Mutations in an antibody Fv modelled against the Snodgrassella molybdopterin synthase sulfur carrier subunit

Target sequence: MITVIYLARFAEELGLTQEQLSPNFTDSDALLAYLRQRGAPFSEVLAAGKVYKIAVNNIIQHGCAALKDGDSIALLPPVTGG

Starting Fv: VH: QVQLVQSGAEVKKPGSSVKVSCKASGYTFTYYFMHWVRQAPGQGLEWMGWIDPFSGYTQYNEKFKGRVTITADKSTSTAYMELSSLRSEDTAVYYCARMDDDGDYWGQGTTVTVSS VL: DIQMTQSPSSLSASVGDRVTITCKASQNIYDELAWYQQKPGKAPKSLISSADTLQSGVPSRFSGSGSGTDFTLTISSLQPEDFATYFCQQDISLPLTFGQGTKVEIK

The predicted pose of the binder on its target:
Amino acid sequence: MITVIYLARFAEELGLTQEQLSPNFTDSDALLAYLRQRGAPFSEVLAAGKVYKIAVNNIIQHGCAALKDGDSIALLPPVTGG
Amino acid sequence: QVQLVQSGAEVKKPGSSVKVSCKASGYTFTYYFMHWVRQAPGQGLEWMGWIDPFSGYTQYNEKFKGRVTITADKSTSTAYMELSSLRSEDTAVYYCARMDDDGDYWGQGTTVTVSS
Amino acid sequence: DIQMTQSPSSLSASVGDRVTITCKASQNIYDELAWYQQKPGKAPKSLISSADTLQSGVPSRFSGSGSGTDFTLTISSLQPEDFATYFCQQDISLPLTFGQGTKVEIK
């Protein structure tokens, strides 16, 4: 299982604070594509043109990151630190 | 307009606890992390942890694991930091801060003195 | 933890001097580096984020450069109000960590 954590205003905008998902995603691009396929609000809040950050195991990612079973993926809006 | 106002200075005995408050105004409290940072006299800055006030989710510096608890009260827009089992090396100024990519806002600092 | 090391620890300079402060990270932090200014008795103030992005209201004499592990804060022409302690800080990973500080004194 991987844990996806929605921080700050994302939790309010998306209607949940976190979720567990099957580790069927090879990387963060695949995860984001899956989340966007849910439609609104995910497709709007997490749209590819929007500015936000992804942390894998508390480390901000620069570019696409490989994912593995047990990873924690945090989605951070641009107005939050860390 | 953004303001972070902290509770007043504290003098504590070793082994006791301190709880510092940080009242936020001028913005939507639940939209931003609240960080806690301390500075011992003549020393640098040390990050203690943060809280997401919306969810209550926290992360702590492992140095303080087991001694620090960060909480938030959404109804009063107030964050709290409690440090237990105080030692003389915990003497410091404690700050709350909202740290954004576009800028930051800091509380005025709360001096905590730990002495026997 | 990512260690941030500043140099020098202190310096003295005259009004109008060019001042350079360096910050080294113990591992690659890309551009996730901020610079802060702190005056005695005051909270820190953000000057630069993302290594080179000047914060609103910060004079243009301040600039930042670098990426990876080596970063520089430059004050192109030191002013009397610039005597303070300067800190770098990485925000790529938890725990967030700061440099030990560089005290800038006016001669």
């Amino acid at each position: 299982m991987i844990t996806v954590i929605y921080l700050a205003r994302f939790a309010e905008e998306l209607g949940l604070t976190q979720e567990q998902l099957s580790p069927n995603f090879t990387d963060s691009d695949a995860l984001l594509a899956y989340l966007r396929q849910r439609g609104a609000p995910f497709s709007e809040v997490l749209a590819a043109g929007k500015v936000y950050k992804i942390a894998v195991n508390n480390i901000i990612q620069h570019g696409c990151a490989a994912l593995k079973d047990g990873d924690s993926i945090a989605l951070l809006p641009p107005v939050t630190g860390g | 307009q953004v303001q972070l106002v902290q509770s007043g200075a504290e003098v504590k005995k070793p082994g006791s606890s301190v709880k510092v408050s940080c009242k936020a105004s001028g913005y939507t409290f639940t939209y931003y992390f609240m960080h806690w940072v301390r500075q011992a006299p003549g020393q640098g800055l040390e990050w203690m942890g943060w809280i997401d006030p919306f969810s209550g989710y926290t992360q702590y510096n492992e140095k303080f694991k087991g001694r620090v608890t960060i909480t938030a009260d959404k109804s009063t827009s107030t964050a709290y930091m409690e440090l237990s089992s105080l030692r003389s090396e915990d003497t410091a100024v404690y700050y709350c801060a909202r740290m954004d990519d576009d800028g930051d806002y800091w509380g005025q600092g709360t001096t905590v003195t730990v002495s026997s | 933890d990512i260690q941030m090391t500043q140099s020098p620890s202190s310096l003295s300079a005259s009004v109008g001097d060019r001042v350079t402060i360096t910050c080294k990270a113990s591992q690659n932090i890309y551009d996730e580096l901020a610079w802060y200014q702190q005056k005695p008795g005051k909270a820190p103030k953000s000057l630069i984020s993302s290594a080179d992005t000047l914060q609103s209201g910060v004079p243009s004499r301040f600039s930042g450069s670098g990426s990876g592990t080596d970063f520089t804060l430059t004050i192109s022409s030191l002013q009397p109000e610039d005597f303070a302690t300067y800190f770098c800080q990485q925000d790529i990973s938890l725990p967030l960590t700061f440099g030990q500080g560089t005290k800038v004194e006016i001669k």

The site includes hydrophobic strand residues (I5, L7, L76), a helix bearing R9 and E12, the strand residue K53, and loops at N58–H62 and V79–T80. The prefixes H: and L: mark the binder's heavy and light chains, and unprefixed residues belong to the target. Numbering is sequential along each chain. All structures are models, and every statement about binding is a prediction computed from them, not a measurement. Each variant is built on and compared with the running best, initially the starting Fv.

Variant 1, H:Y32→R with H:S55→V, is a poorer predicted binder. Originally, H:Y32 in CDR-H1 rests against V79, and H:S55 in CDR-H2 against T17. The variant cannot be placed reliably, so its contacts are unknown. A charge beside hydrophobic V79 may be unfavorable, but either mutation could be responsible.

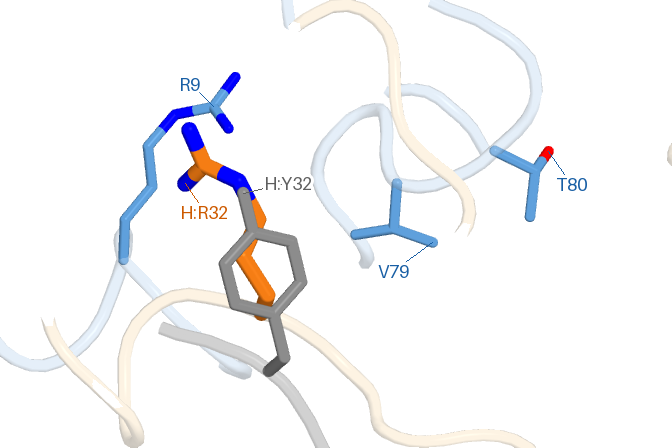
H:Y32→R near R9, V79 and T80, with the old side chain gray, the new one orange and target residues blue. Dashes in these pictures mark polar contacts in a single prediction; the description keeps to bonds found in a majority of the models.

Variant 2 carries H:D52→M alone and is a poorer predicted binder. The CDR-H2 aspartate lies against L7 and hydrogen-bonds to the A8 backbone. With methionine, the binding mode becomes uncertain, plausibly because a longer, nonpolar side chain cannot replace that bond.

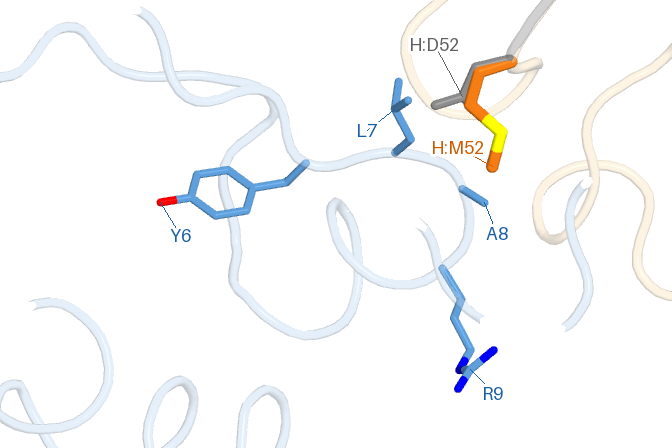
H:D52→M, overlaid on the earlier pose, near Y6, L7, A8 and R9.

Combining H:T30→V and L:Y30→L makes variant 3 a poorer predicted binder. H:T30 only grazes A8, whereas L:Y30 in CDR-L1 sits against H62. No dependable placement emerges. Losing an aromatic partner for the histidine is a possible cause, though it is not tested separately.

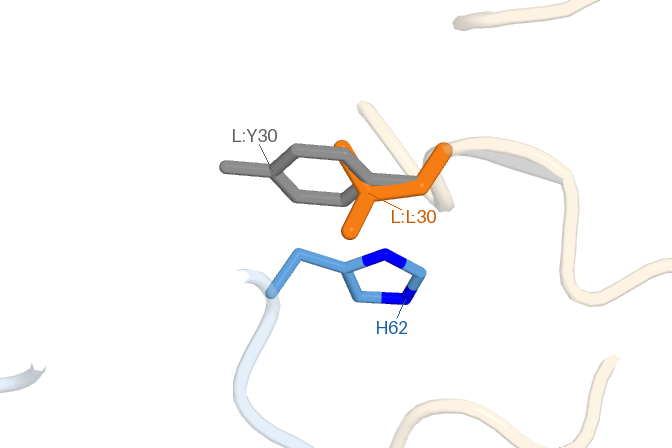
L:Y30→L, overlaid on the earlier pose, beside H62.

Variant 4, L:T53→R with L:L96→H, is a better predicted binder. Neither original residue contacts the target consistently. The new CDR-L2 arginine does not either, and the CDR-L3 histidine just brushes G82. So little contact does not explain the gain. Both mutations enter the running best.

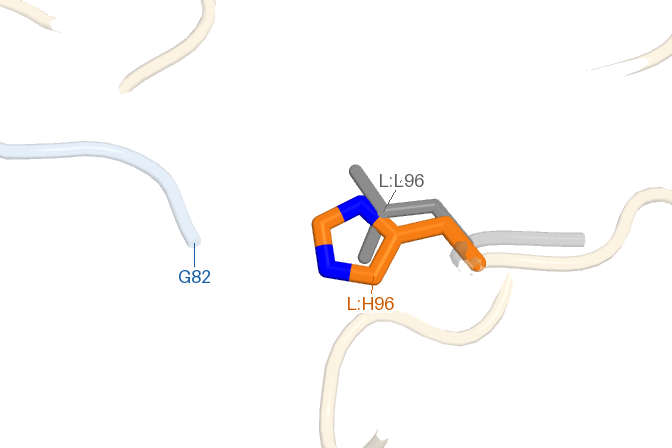
L:L96→H beside G82.

With H:S55→R and L:H96→Y, variant 5 is a much poorer predicted binder. Larger side chains replace the serine at T17 and the histidine near G82, and the modelled complex is unreliable. Crowding at either position is conceivable.

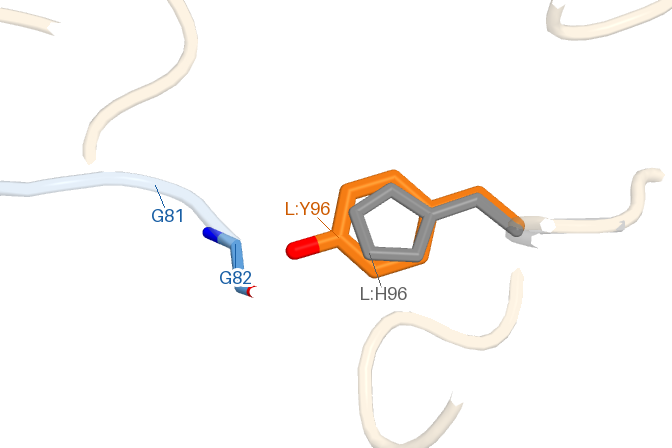
L:H96→Y, overlaid on the earlier pose, near G81 and G82.

Variant 6 pairs H:F54→L with H:Y57→S and is a much poorer predicted binder. In the running best, these CDR-H2 rings cover A11 and E12, and I5 and L7, respectively. Their smaller replacements yield no trustworthy arrangement, perhaps because less nonpolar surface can be buried. The share due to each is unknown.

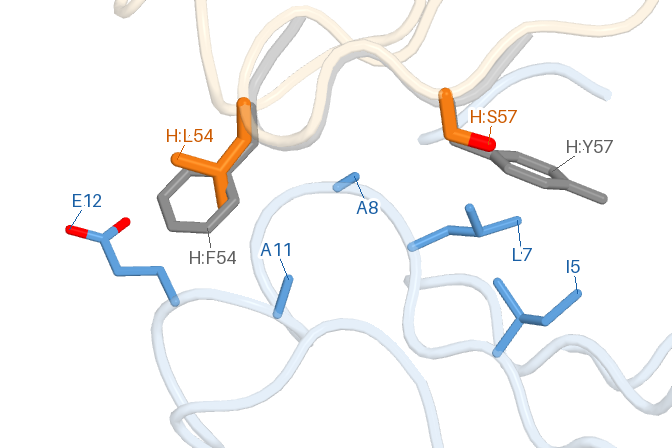
H:F54→L and H:Y57→S, overlaid on the earlier pose, near I5, L7, A8, A11 and E12.

Variant 7, H:T30→Q with H:Q59→H, is a comparable predicted binder. H:T30 skims A8 and R9, while its replacement skims only A8. At H:59, both residues lightly touch N58. These marginal contacts appear to tolerate polar exchanges, and the running best is retained.

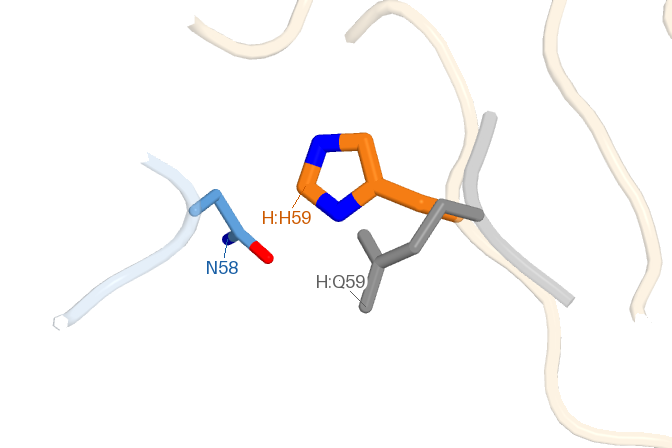
H:Q59→H beside N58.

H:F33→W and L:L94→D together make variant 8 a much poorer predicted binder. H:F33 in CDR-H1 nestles among L7, L76, T80 and G82. L:L94 in CDR-L3 lies against N58, and their backbones share a hydrogen bond. The variant's position is unresolved. Tryptophan may overfill its space, or aspartate may bring charge where a nonpolar side chain fits.

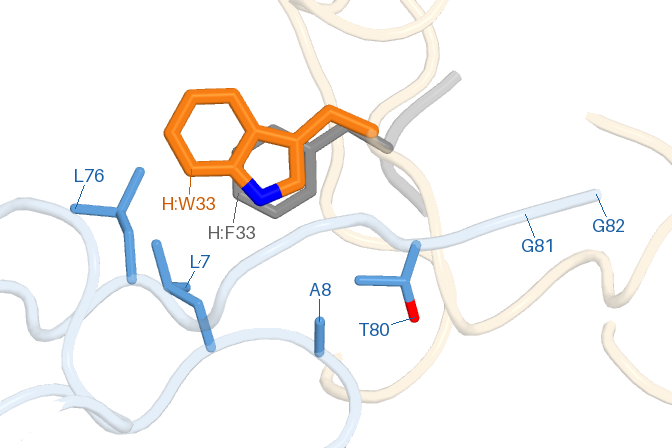
H:F33→W near L7, A8, L76, T80, G81 and G82.

Variant 9, H:Y57→W with L:S93→R, is a much poorer predicted binder. The tyrosine covers I5 and L7, and the CDR-L3 serine abuts I59. Neither replacement can be located with confidence. H:Y57 may fit better than either serine or tryptophan, although both tests include a second mutation.

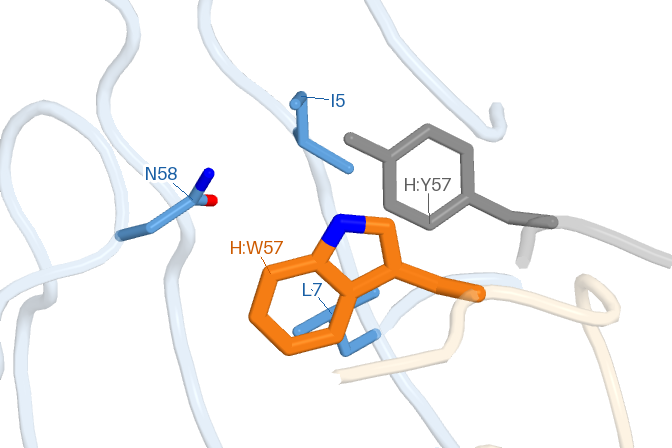
H:Y57→W near I5, L7 and N58.

Carrying H:Y31→L and H:W50→F, variant 10 is about as good a predicted binder as the running best. Leucine keeps the CDR-H1 contact with R9 but loses the tyrosine's hydrogen bond to E12. Phenylalanine in CDR-H2 loses the tryptophan's steady contact with L7. These interactions therefore seem dispensable here, but neither mutation is kept.

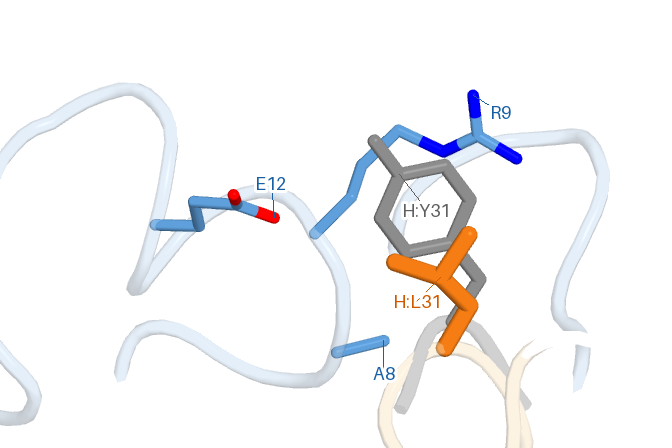
H:Y31→L near A8, R9 and E12.

The single mutation L:I92→T leaves variant 11 a poorer predicted binder. The CDR-L3 isoleucine lies against I60, with a hydrogen bond between their backbones. Threonine instead contacts H62 and forms a backbone hydrogen bond to it. H:W50 gains contact with L76 and H:D52 with A8, but H:S55 loses T17, H:Y57 loses I5 and L:S93 loses I59. A hydrophobic side chain at L:92 probably helps hold this loop against I60.

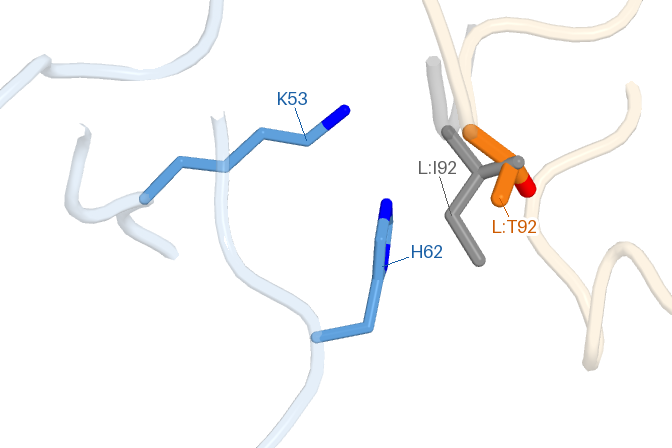
L:I92→T near K53 and H62, with the old binder overlaid on the new pose.

Variant 12 introduces H:D102→G and L:L33→F and is a better predicted binder. The CDR-H3 aspartate has no persistent target contact, and glycine only grazes V79. In CDR-L1, neither residue at L:33 engages the target steadily. Direct contacts do not account for the gain, which might reflect altered loop shape or charge. Both mutations are carried forward.

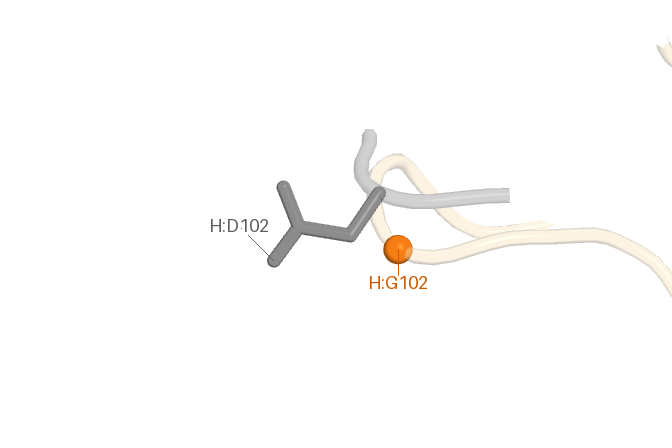
H:D102→G, with no target residue close enough to be drawn.

Variant 13, H:D100→T with L:I92→L, is neither a better nor a poorer predicted binder. In CDR-H3, threonine settles against V79, where aspartate only brushes V79 and G81. Leucine preserves the side-chain contact and backbone bond with I60 and also reaches I59, consistent with a hydrophobic preference at L:92. H:F33 gains contact with G81, and H:D101 recovers the starting design's salt bridge to K53. The added contacts bring no net benefit, and the running best stands.

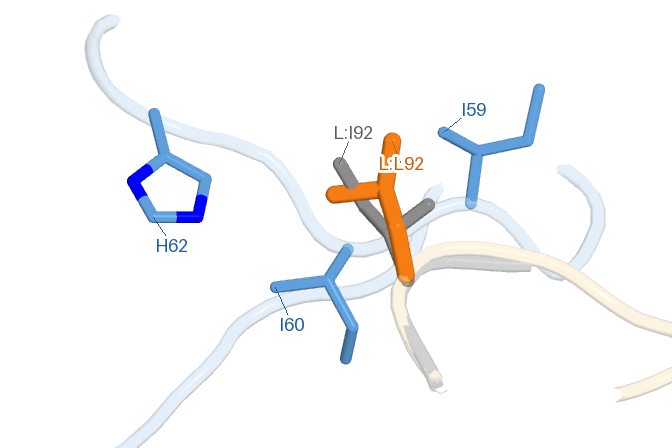
L:I92→L near I59, I60 and H62.

With L:P95→L alone, variant 14 is a much better predicted binder. The CDR-L3 proline makes no lasting target contact, whereas leucine lies against N58. Neighboring L:L94 gains contact with A55, while L:S93 loses I59. Removing proline's backbone constraint may let the loop seat more closely, in addition to supplying a new contact. This variant becomes the running best.

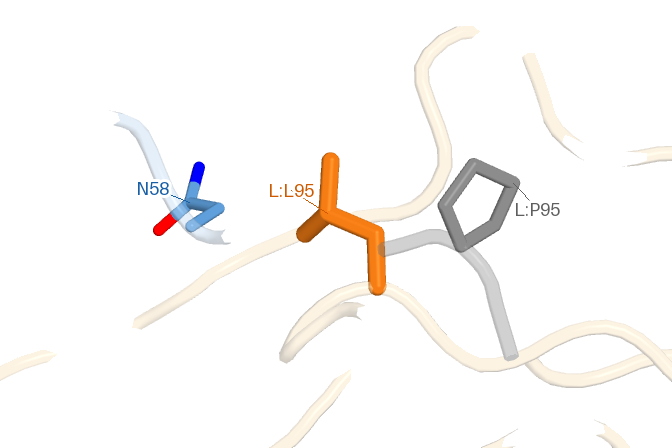
L:P95→L beside N58.

Variant 15, H:D52→Y, is a much poorer predicted binder. Tyrosine contacts I5, L7 and T17 and hydrogen-bonds to the T17 backbone, but the bond to A8 disappears and the binder shifts. H:Y31 exchanges side-chain packing at R9 for E12, H:F54 moves from E12 to T17, and H:W50 loses L7. Together with the methionine result, this suggests that the short aspartate anchors CDR-H2 at A8 in a way larger residues cannot.

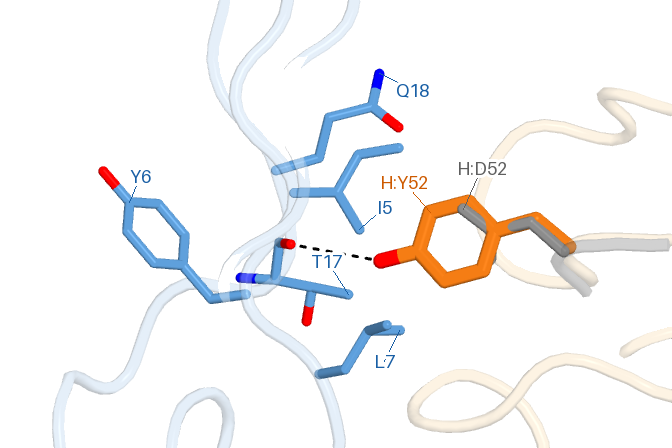
H:D52→Y near I5, Y6, L7, T17 and Q18, with the old binder overlaid on the new pose.

The best design overall is variant 14, which carries H:D102→G, L:L33→F, L:T53→R, L:P95→L and L:L96→H. It is a much better predicted binder than the starting Fv, and its interface is modelled with confidence.

Final Fv: VH: QVQLVQSGAEVKKPGSSVKVSCKASGYTFTYYFMHWVRQAPGQGLEWMGWIDPFSGYTQYNEKFKGRVTITADKSTSTAYMELSSLRSEDTAVYYCARMDDGGDYWGQGTTVTVSS VL: DIQMTQSPSSLSASVGDRVTITCKASQNIYDEFAWYQQKPGKAPKSLISSADRLQSGVPSRFSGSGSGTDFTLTISSLQPEDFATYFCQQDISLLHTFGQGTKVEIK

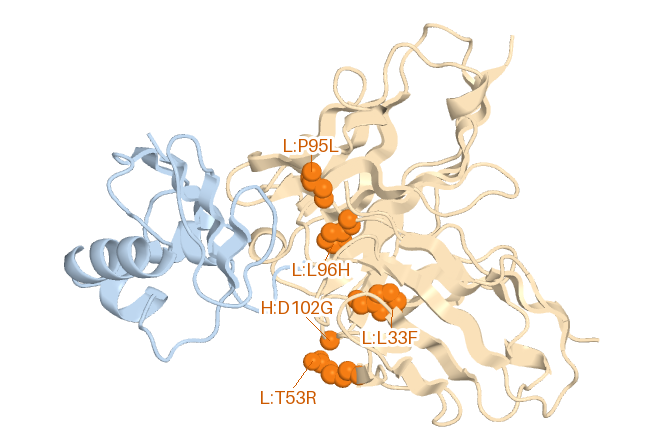
The final complex, with the target pale blue, the binder pale orange and side chains that differ from the start as orange spheres.

For this target, the predictions favor aspartate at H:52, bonded to the A8 backbone, and a hydrophobic CDR-L3 along the N58–I60 loop. That means isoleucine or leucine at L:92 and leucine in place of proline at L:95, with backbone hydrogen bonds from L:92 to I60 and L:94 to N58. They also favor keeping H:F33, H:F54 and H:Y57 over I5, L7, A11 and L76, along with H:Y32 at V79, L:Y30 at H62 and L:L94 at N58, although this evidence comes from paired mutations. Acidic H:D101 and L:E32 complement K53 in the final model but are never mutated. H:Y31, H:W50 and H:Q59 appear more tolerant of change.

The predictions disfavor large residues at H:52 and threonine at L:92. More tentatively, they disfavor enlarging H:S55 or H:F33, or introducing charge at L:93 or L:94. Overall, they favor preserving the existing fit and refining the residues beside it.